Nanobody substitutions against RnpM

The target was the RNase P modulator RnpM from Pseudoramibacter alactolyticus: MMKKIPMRTCIACKEKQPKKDLIRIVYNETEGLTYDLTGKKNGRGAYICQNLQCLDKLKKETIQSALKQSIGNEAFDQLIVALRKEIQPM

The starting nanobody, numbered sequentially along its chain rather than by an antibody scheme, was: QVQLVESGGGLVRTGGSLRLSCAASGSNISLMIAKWYRQAPGLQREWIATITGLGRTKYASSVEGRFTGSRENEETVYLYLNNLEPEDTAVYYCEVWIFATARDYWGQGTQVTVSS

Here is the predicted structure of the unmutated complex.
Amino acid sequence: MMKKIPMRTCIACKEKQPKKDLIRIVYNETEGLTYDLTGKKNGRGAYICQNLQCLDKLKKETIQSALKQSIGNEAFDQLIVALRKEIQPM
Amino acid sequence: QVQLVESGGGLVRTGGSLRLSCAASGSNISLMIAKWYRQAPGLQREWIATITGLGRTKYASSVEGRFTGSRENEETVYLYLNNLEPEDTAVYYCEVWIFATARDYWGQGTQVTVSS
Repeated sequence: MMKKIPMRTCIACKEKQPKKDLIRIVYNETEGLTYDLTGKKNGRGAYICQNLQCLDKLKKETIQSALKQSIGNEAFDQLIVALRKEIQPM
Repeated sequence: QVQLVESGGGLVRTGGSLRLSCAASGSNISLMIAKWYRQAPGLQREWIATITGLGRTKYASSVEGRFTGSRENEETVYLYLNNLEPEDTAVYYCEVWIFATARDYWGQGTQVTVSS
């Protein structure tokens, strides 16, 4: 049987994309605010496109709303640095 | 406290293959963006591969098609060296950015020697 491709909404541009084309952002007690390479990290997930345009539009308040979690400025800045490293052309 | 360890180097004949690995000392340390470098005797260190946490890869032209970087999990990064030539003789290093500390770390290097 054919399986449905999971779709998720990017929290920055609000467009639906295949889940595999998005980066999952999570918050959990062990790691705090992080991104999830395997899709298996505990916590509520939020998704963003793998491009700099969406990353540059992303605001802390958007993440806080999507994860239902208060996010500090330092944690947010660290996440943005990490995602930029993942997305930038090599 | 965090120390990267490369392994898998050794002596191999021309045309041979090796698999290098890079992991942090201890357990449950996620390696995010990883880069491989090599340094031959008397030469400057040369970037040869990048493997991102999300699985994107890029290679220097000198090794593209022969070397493959990969990862199967967050804790270990591999570099497969195929069709080795004497010119590939060098100490191979990994440099890894670790999200938990927001810092780059280097390993001690592993020697690869390719004999004719």

None of these binders was made or assayed, so all structures and binding effects are predictions.

1. R56Q, in CDR2, lowered predicted affinity. The arginine had hydrogen-bonded to the backbone of target E86 and I87 and rested against M90, while the shorter, neutral glutamine bonded to target Q50 instead. Binder T52 picked up contacts with target E86 and P89, but these apparently did not replace the arginine's hold on the target's C-terminal segment. The starting design remained the parent sequence.

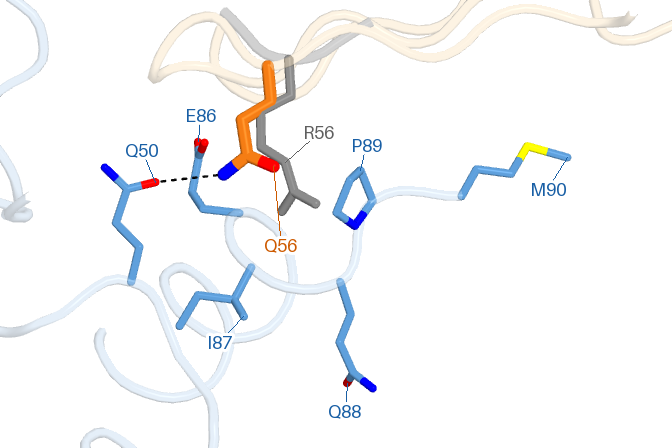
R56Q with target Q50 and E86 through M90, showing the old side chain in gray, the new one in orange and target residues in blue. Throughout, dashed lines are the polar contacts of just the one model drawn; the text goes by what most predictions agree on, which may be fewer bonds.

2. T50A, also in CDR2, was expected to make a weaker binder. Threonine had sat against target M90, which alanine scarcely reached. Binder W47 and T52 gained contacts with target M90 and P89, but binder K58 lost its hold on M90. Alanine was probably too small to support this end of the target, and it was dropped.

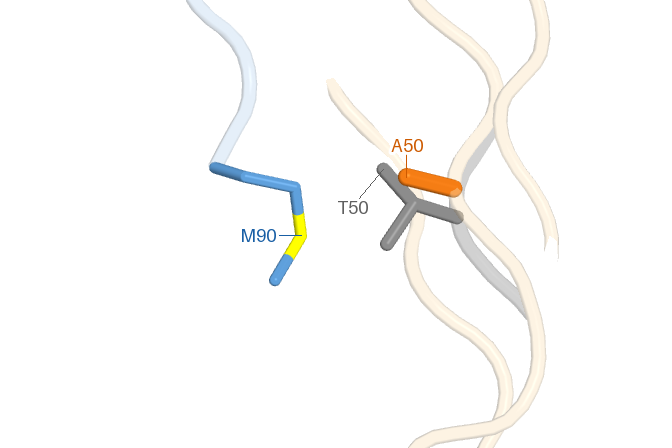
T50A beside target M90.

3. The CDR3 pair W97V and F99I was far inferior by the score, and the complex could not be modelled reliably. In the parent sequence, W97 had covered target A82 and K85, while F99 lay between the L33–Y35 strand and helix residues Q78, L79 and A82. Shrinking both aromatics probably removed too much nonpolar surface, though neither substitution could be blamed individually.

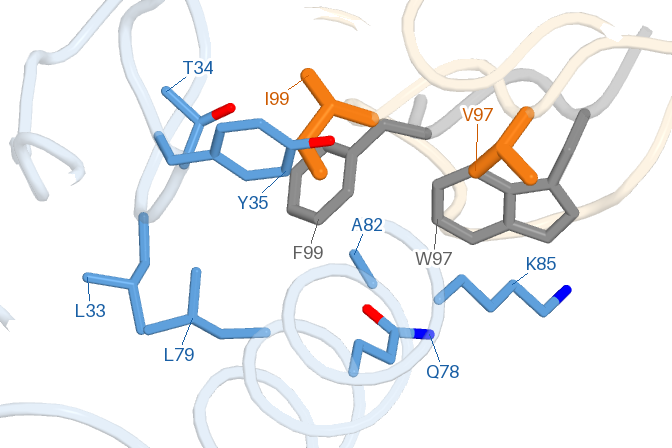
F99I and W97V with target L33, T34, Y35, Q78, L79, A82 and K85.

4. With L54I in CDR2 and F99T in CDR3, predicted binding was far weaker. No trustworthy arrangement emerged, so only the old contacts were available: L54 had touched target I23 and E86, and F99 had filled the groove between strand and helix. A small, polar threonine seemed a poor match for that largely nonpolar groove. The pair was discarded.

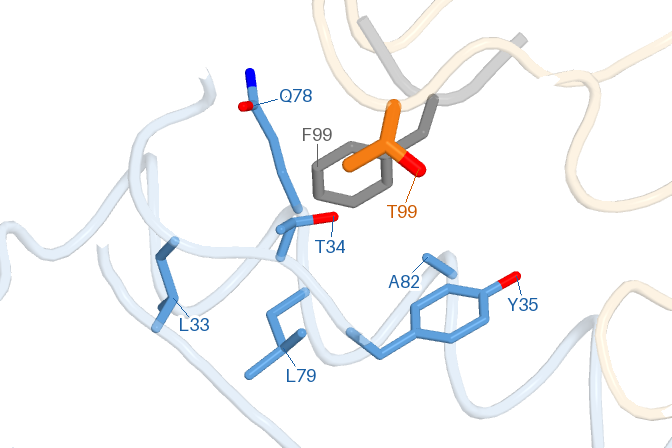
F99T with target L33, T34, Y35, Q78, L79 and A82.

5. Combining I33L (CDR1), L54S (CDR2) and A100V (CDR3) gave lower predicted affinity. Binder residue 33 moved from target K85 and E86 to P89. S54 added a hydrogen bond to target E86 but gave up leucine's contact with I23, and V100 lost alanine's marginal touch on Q78. The whole binder shifted too, so the cost could not be assigned to one substitution. None was kept.

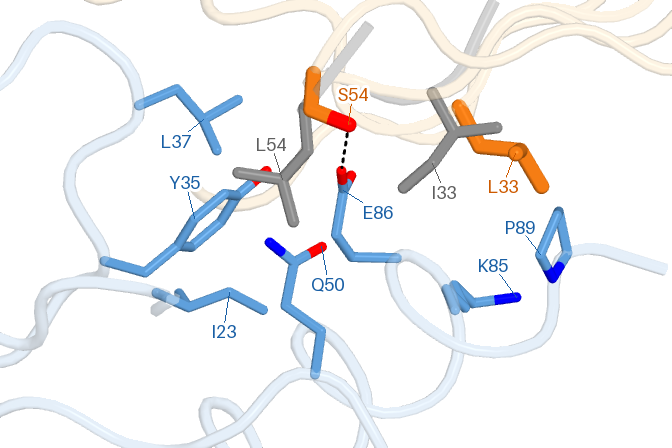
L54S and I33L with target I23, Y35, L37, Q50, K85, E86 and P89.

6. I33T with L54I was inferior to the parent sequence by the score. T33 traded nonpolar contact with target K85 and E86 for hydrogen bonds to E86, and binder F99 lost its backbone bond to target Q78. I54 preserved leucine's contacts, which made the polar threonine the likelier cause. It also suggested that F99T had been the main problem in design 4.

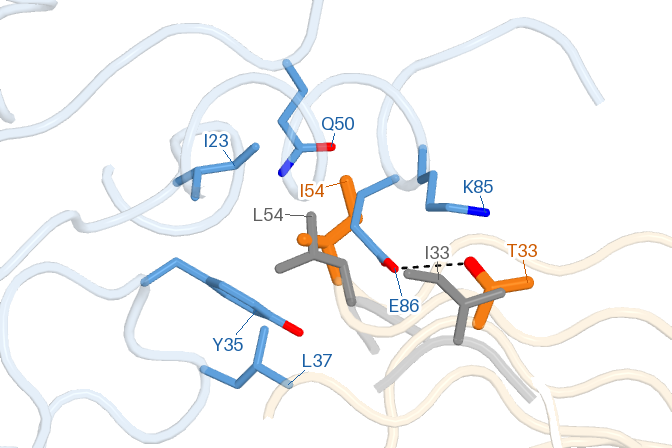
L54I and I33T with target I23, Y35, L37, Q50, K85 and E86.

7. T50L together with F99Y raised predicted affinity. The longer leucine reached target P89 as well as M90, and binder W47 and T52 joined it there as K58 let go. Tyrosine kept all of phenylalanine's groove contacts and added a hydrogen bond to the backbone of target L33. Either substitution could have helped, and both entered the new parent sequence.

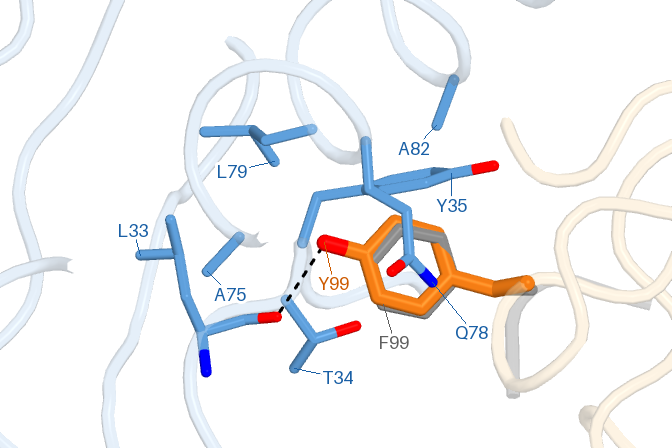
F99Y with target L33, T34, Y35, A75, Q78, L79 and A82.

8. L50F, W97I and Y99R together were expected to make a much weaker binder, and no dependable binding mode was found. The design put a bulky ring where leucine had met target P89 and M90, removed the tryptophan from A82 and K85, and placed a charge in the groove. Any of these could have been disruptive, and all were dropped.

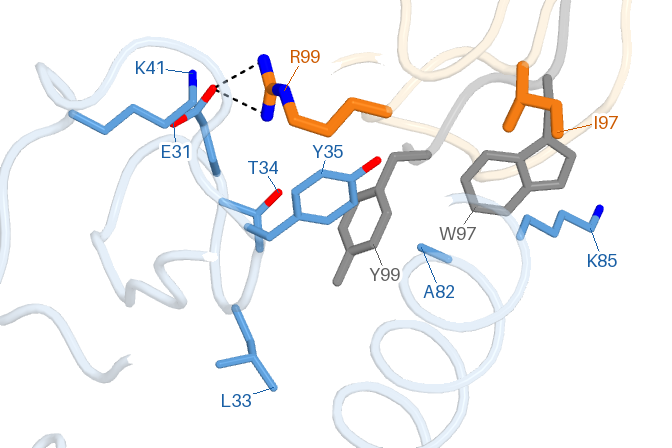
Y99R and W97I with target E31, L33, T34, Y35, K41, A82 and K85.

9. L50R alone left predicted binding essentially unchanged. Arginine lost target P89 but still lay against M90 and bonded to the K85 backbone, while binder R56 gained a bond to the backbone of target Q88. Its long aliphatic stem may have stood in for leucine, with the new polar contacts balancing the losses. The parent sequence kept L50.

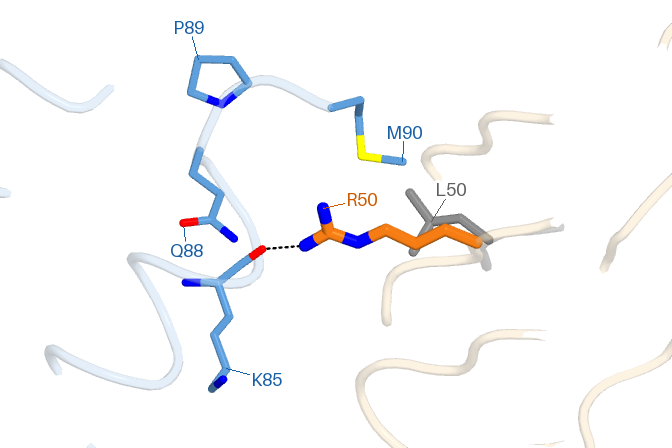
L50R with target K85, Q88, P89 and M90.

10. M32F, in CDR1, produced much higher predicted affinity. Methionine had contacted target Y35 and L37, yet the phenylalanine only grazed E86, so its own contacts did not explain the gain. Neighbouring binder L31 took over Y35 and L37, T52 settled against target E86, and framework E74 moved away from the like charges of target E31 and D36. The benefit may have come from this rearrangement. F32 was carried forward.

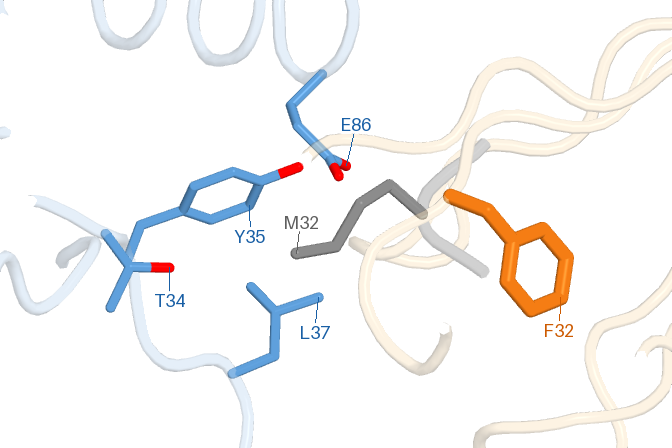
M32F with target T34, Y35, L37 and E86.

11. L31I in CDR1 with A102V in CDR3 scored about level with the parent sequence. I31 largely withdrew from target Y35 and L37, and binder F32 moved onto them, while V102 touched target Q78 as alanine had. Binder positions 31 and 32 thus seemed able to take turns covering this patch. The pair was not adopted.

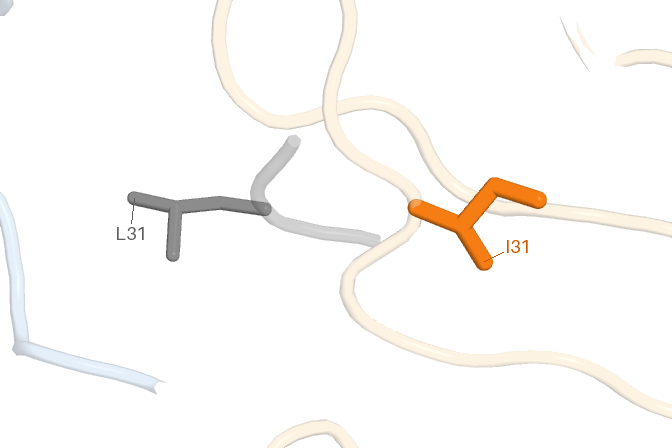
L31I, with the old binder laid onto the new pose and no target residue near enough to draw.

12. The combination of L31I, I33V and Y99L was superior by the score. Binder F32 again replaced residue 31 on target Y35 and L37, and T52 gained a hydrogen bond to target E86. V33 kept only target K85. L99 retained T34, Q78 and A82 but lost tyrosine's hydrogen bonds and its contact with Y35 and L79. The contacts did not readily explain the gain, since the first two changes had also appeared in design 11, but the groove evidently did not require a ring. This became the parent sequence.

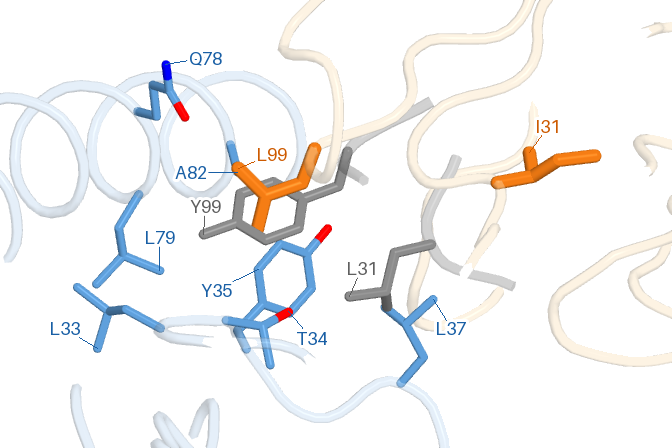
Y99L and L31I with target L33, T34, Y35, L37, Q78, L79 and A82.

13. Predicted binding was far weaker with F32S, L50T and L99F. S32 offered a hydrogen bond to target Y35 in place of the ring's contact with Y35 and L37. T50 still reached target P89 and M90, and F99 touched T34, Y35 and A82. Those two residues had been present in the starting design, so uncovering the nonpolar patch was the leading suspect, although it was not tested alone. The parent sequence stood.

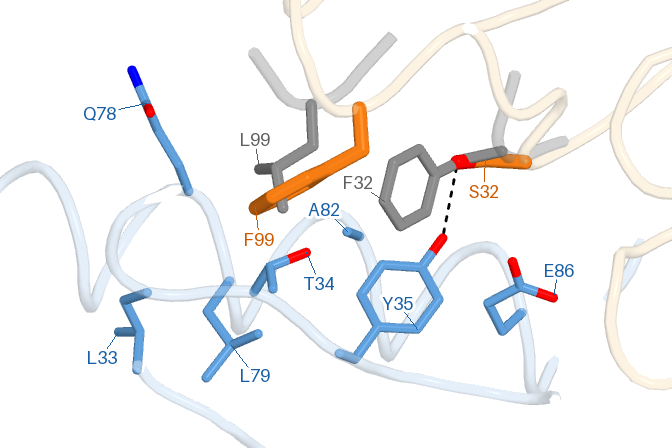
L99F and F32S with target L33, T34, Y35, Q78, L79, A82 and E86.

14. Three CDR1 substitutions, N28Y, F32V and V33Q, made the design far inferior by the score. Y28 touched target T30 and E31 but lost asparagine's bond to the T30 backbone. V32 left target Y35 and L37 for A82, K85 and E86, and Q33 made only glancing contacts where valine had rested on K85. As in design 13, a small residue 32 accompanied a large loss, though the other substitutions may have contributed. All three were discarded.

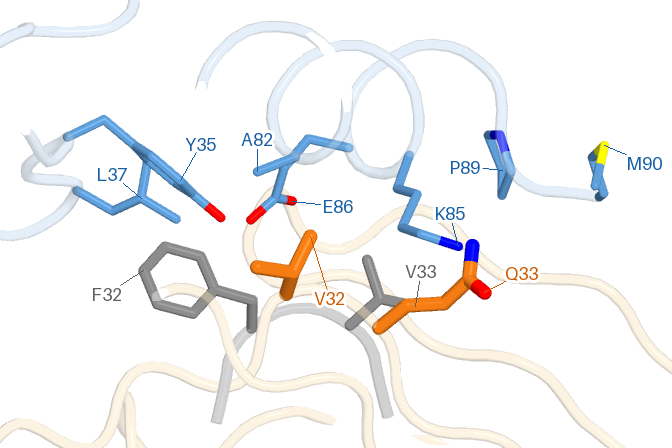
F32V and V33Q with target Y35, L37, A82, K85, E86, P89 and M90.

15. S30P, G53W and A102N, one in each CDR, gave much lower predicted affinity. P30 lost serine's faint contact with target L37, and N102 left Q78 and only brushed V81. W53 kept glycine's backbone bond to target E86 and reached Y35, but binder F32 and E74 both lost target L37. The tryptophan may have crowded that patch, or proline may have constrained CDR1. None was retained.

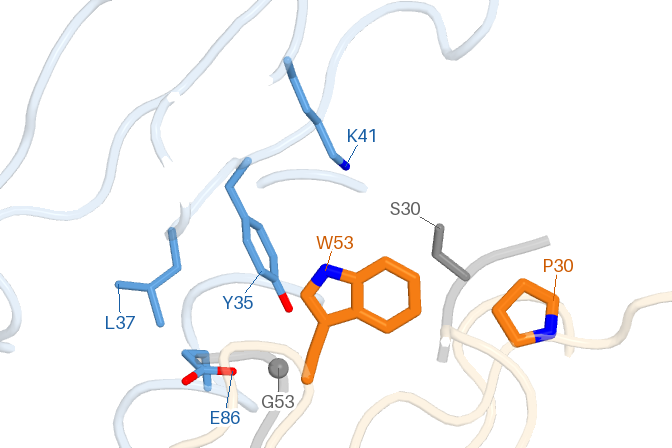
G53W and S30P with target Y35, L37, K41 and E86.

16. S30R with L54M was expected to be a far weaker binder. Where serine had skimmed target L37, R30 formed a salt bridge with E31 but also approached the positive K41. M54 kept target I23, Y35 and E86 while exchanging L37 for Q50. Charge repulsion and poorer coverage of L37 were plausible costs, though these modest changes did not clearly account for so large a drop. The parent sequence was unchanged.

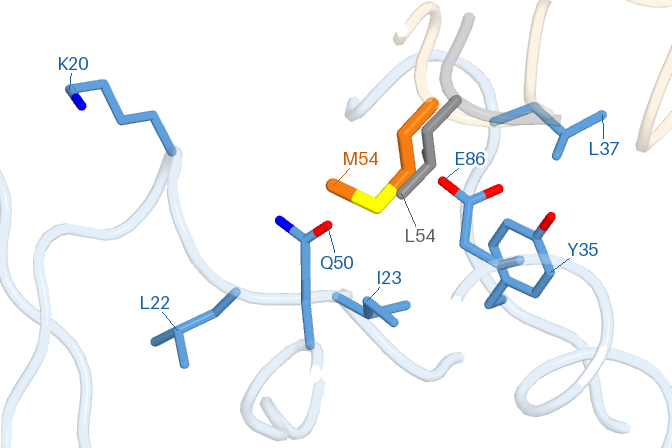
L54M with target K20, L22, I23, Y35, L37, Q50 and E86.

17. The single substitution K35F, at the end of CDR1, sharply reduced predicted affinity and left the binder without a reliable placement. The lysine had made only fleeting contact with target P89, so lost contacts did not explain the result. A rigid ring might have disturbed the nearby binder side chains that faced the target. K35 was kept.

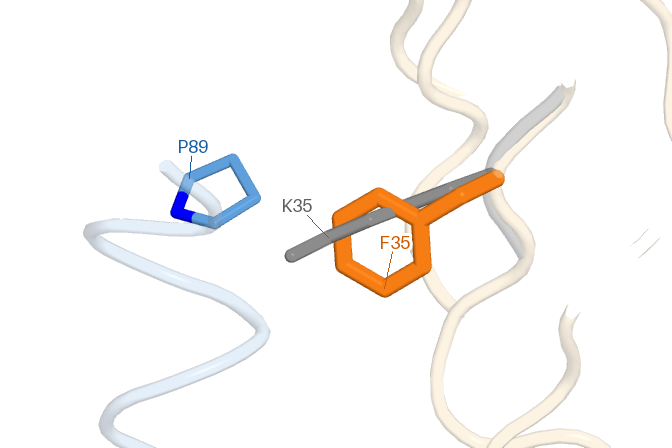
K35F, with the variant laid onto the earlier design's pose beside target P89.

The best overall was design 12, which differed from the start by L31I, M32F, I33V, T50L and F99L. Its predicted binding was far stronger than the starting design's, and its interface was modelled with confidence. Its sequence was: QVQLVESGGGLVRTGGSLRLSCAASGSNISIFVAKWYRQAPGLQREWIALITGLGRTKYASSVEGRFTGSRENEETVYLYLNNLEPEDTAVYYCEVWILATARDYWGQGTQVTVSS

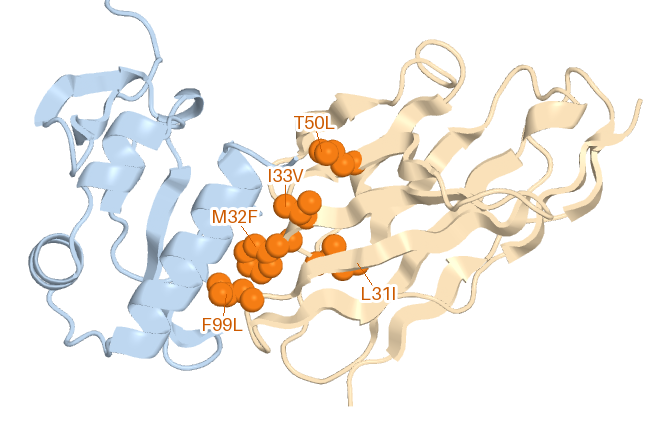
The whole final complex, with the target in pale blue, the binder in pale orange and side chains that differ from the start as orange spheres.

The predictions favored nonpolar coverage of three areas on RnpM. Target Y35 and L37 were covered by binder F32 and L54, and M32F was the only substitution that raised predicted affinity alone. The groove around target T34, Q78 and A82 accepted leucine, phenylalanine or tyrosine at binder position 99, with W97 alongside on target V81, A82 and K85. Target P89 and M90 suited a fairly long side chain at binder position 50, where leucine and arginine scored alike, supported by W47.

The favored polar contacts centred on target E86, held by binder T52, R56 and the backbone of G53 and L54. Small nonpolar V33 sat nearby on target K85. At the edges, binder N28 bonded to the backbone of target T30, and E74 paired with target K41.

The predictions argued against R56Q, T50A and K35F, each tested alone. With less certainty, because they came in combinations, they also disfavored replacing W97, small residues at binder position 32, polar ones at 33, isoleucine, threonine or arginine at 99, proline or arginine at 30, and tryptophan at 53. Designs that gained a hydrogen bond or salt bridge while giving up nonpolar contact repeatedly failed to improve predicted binding.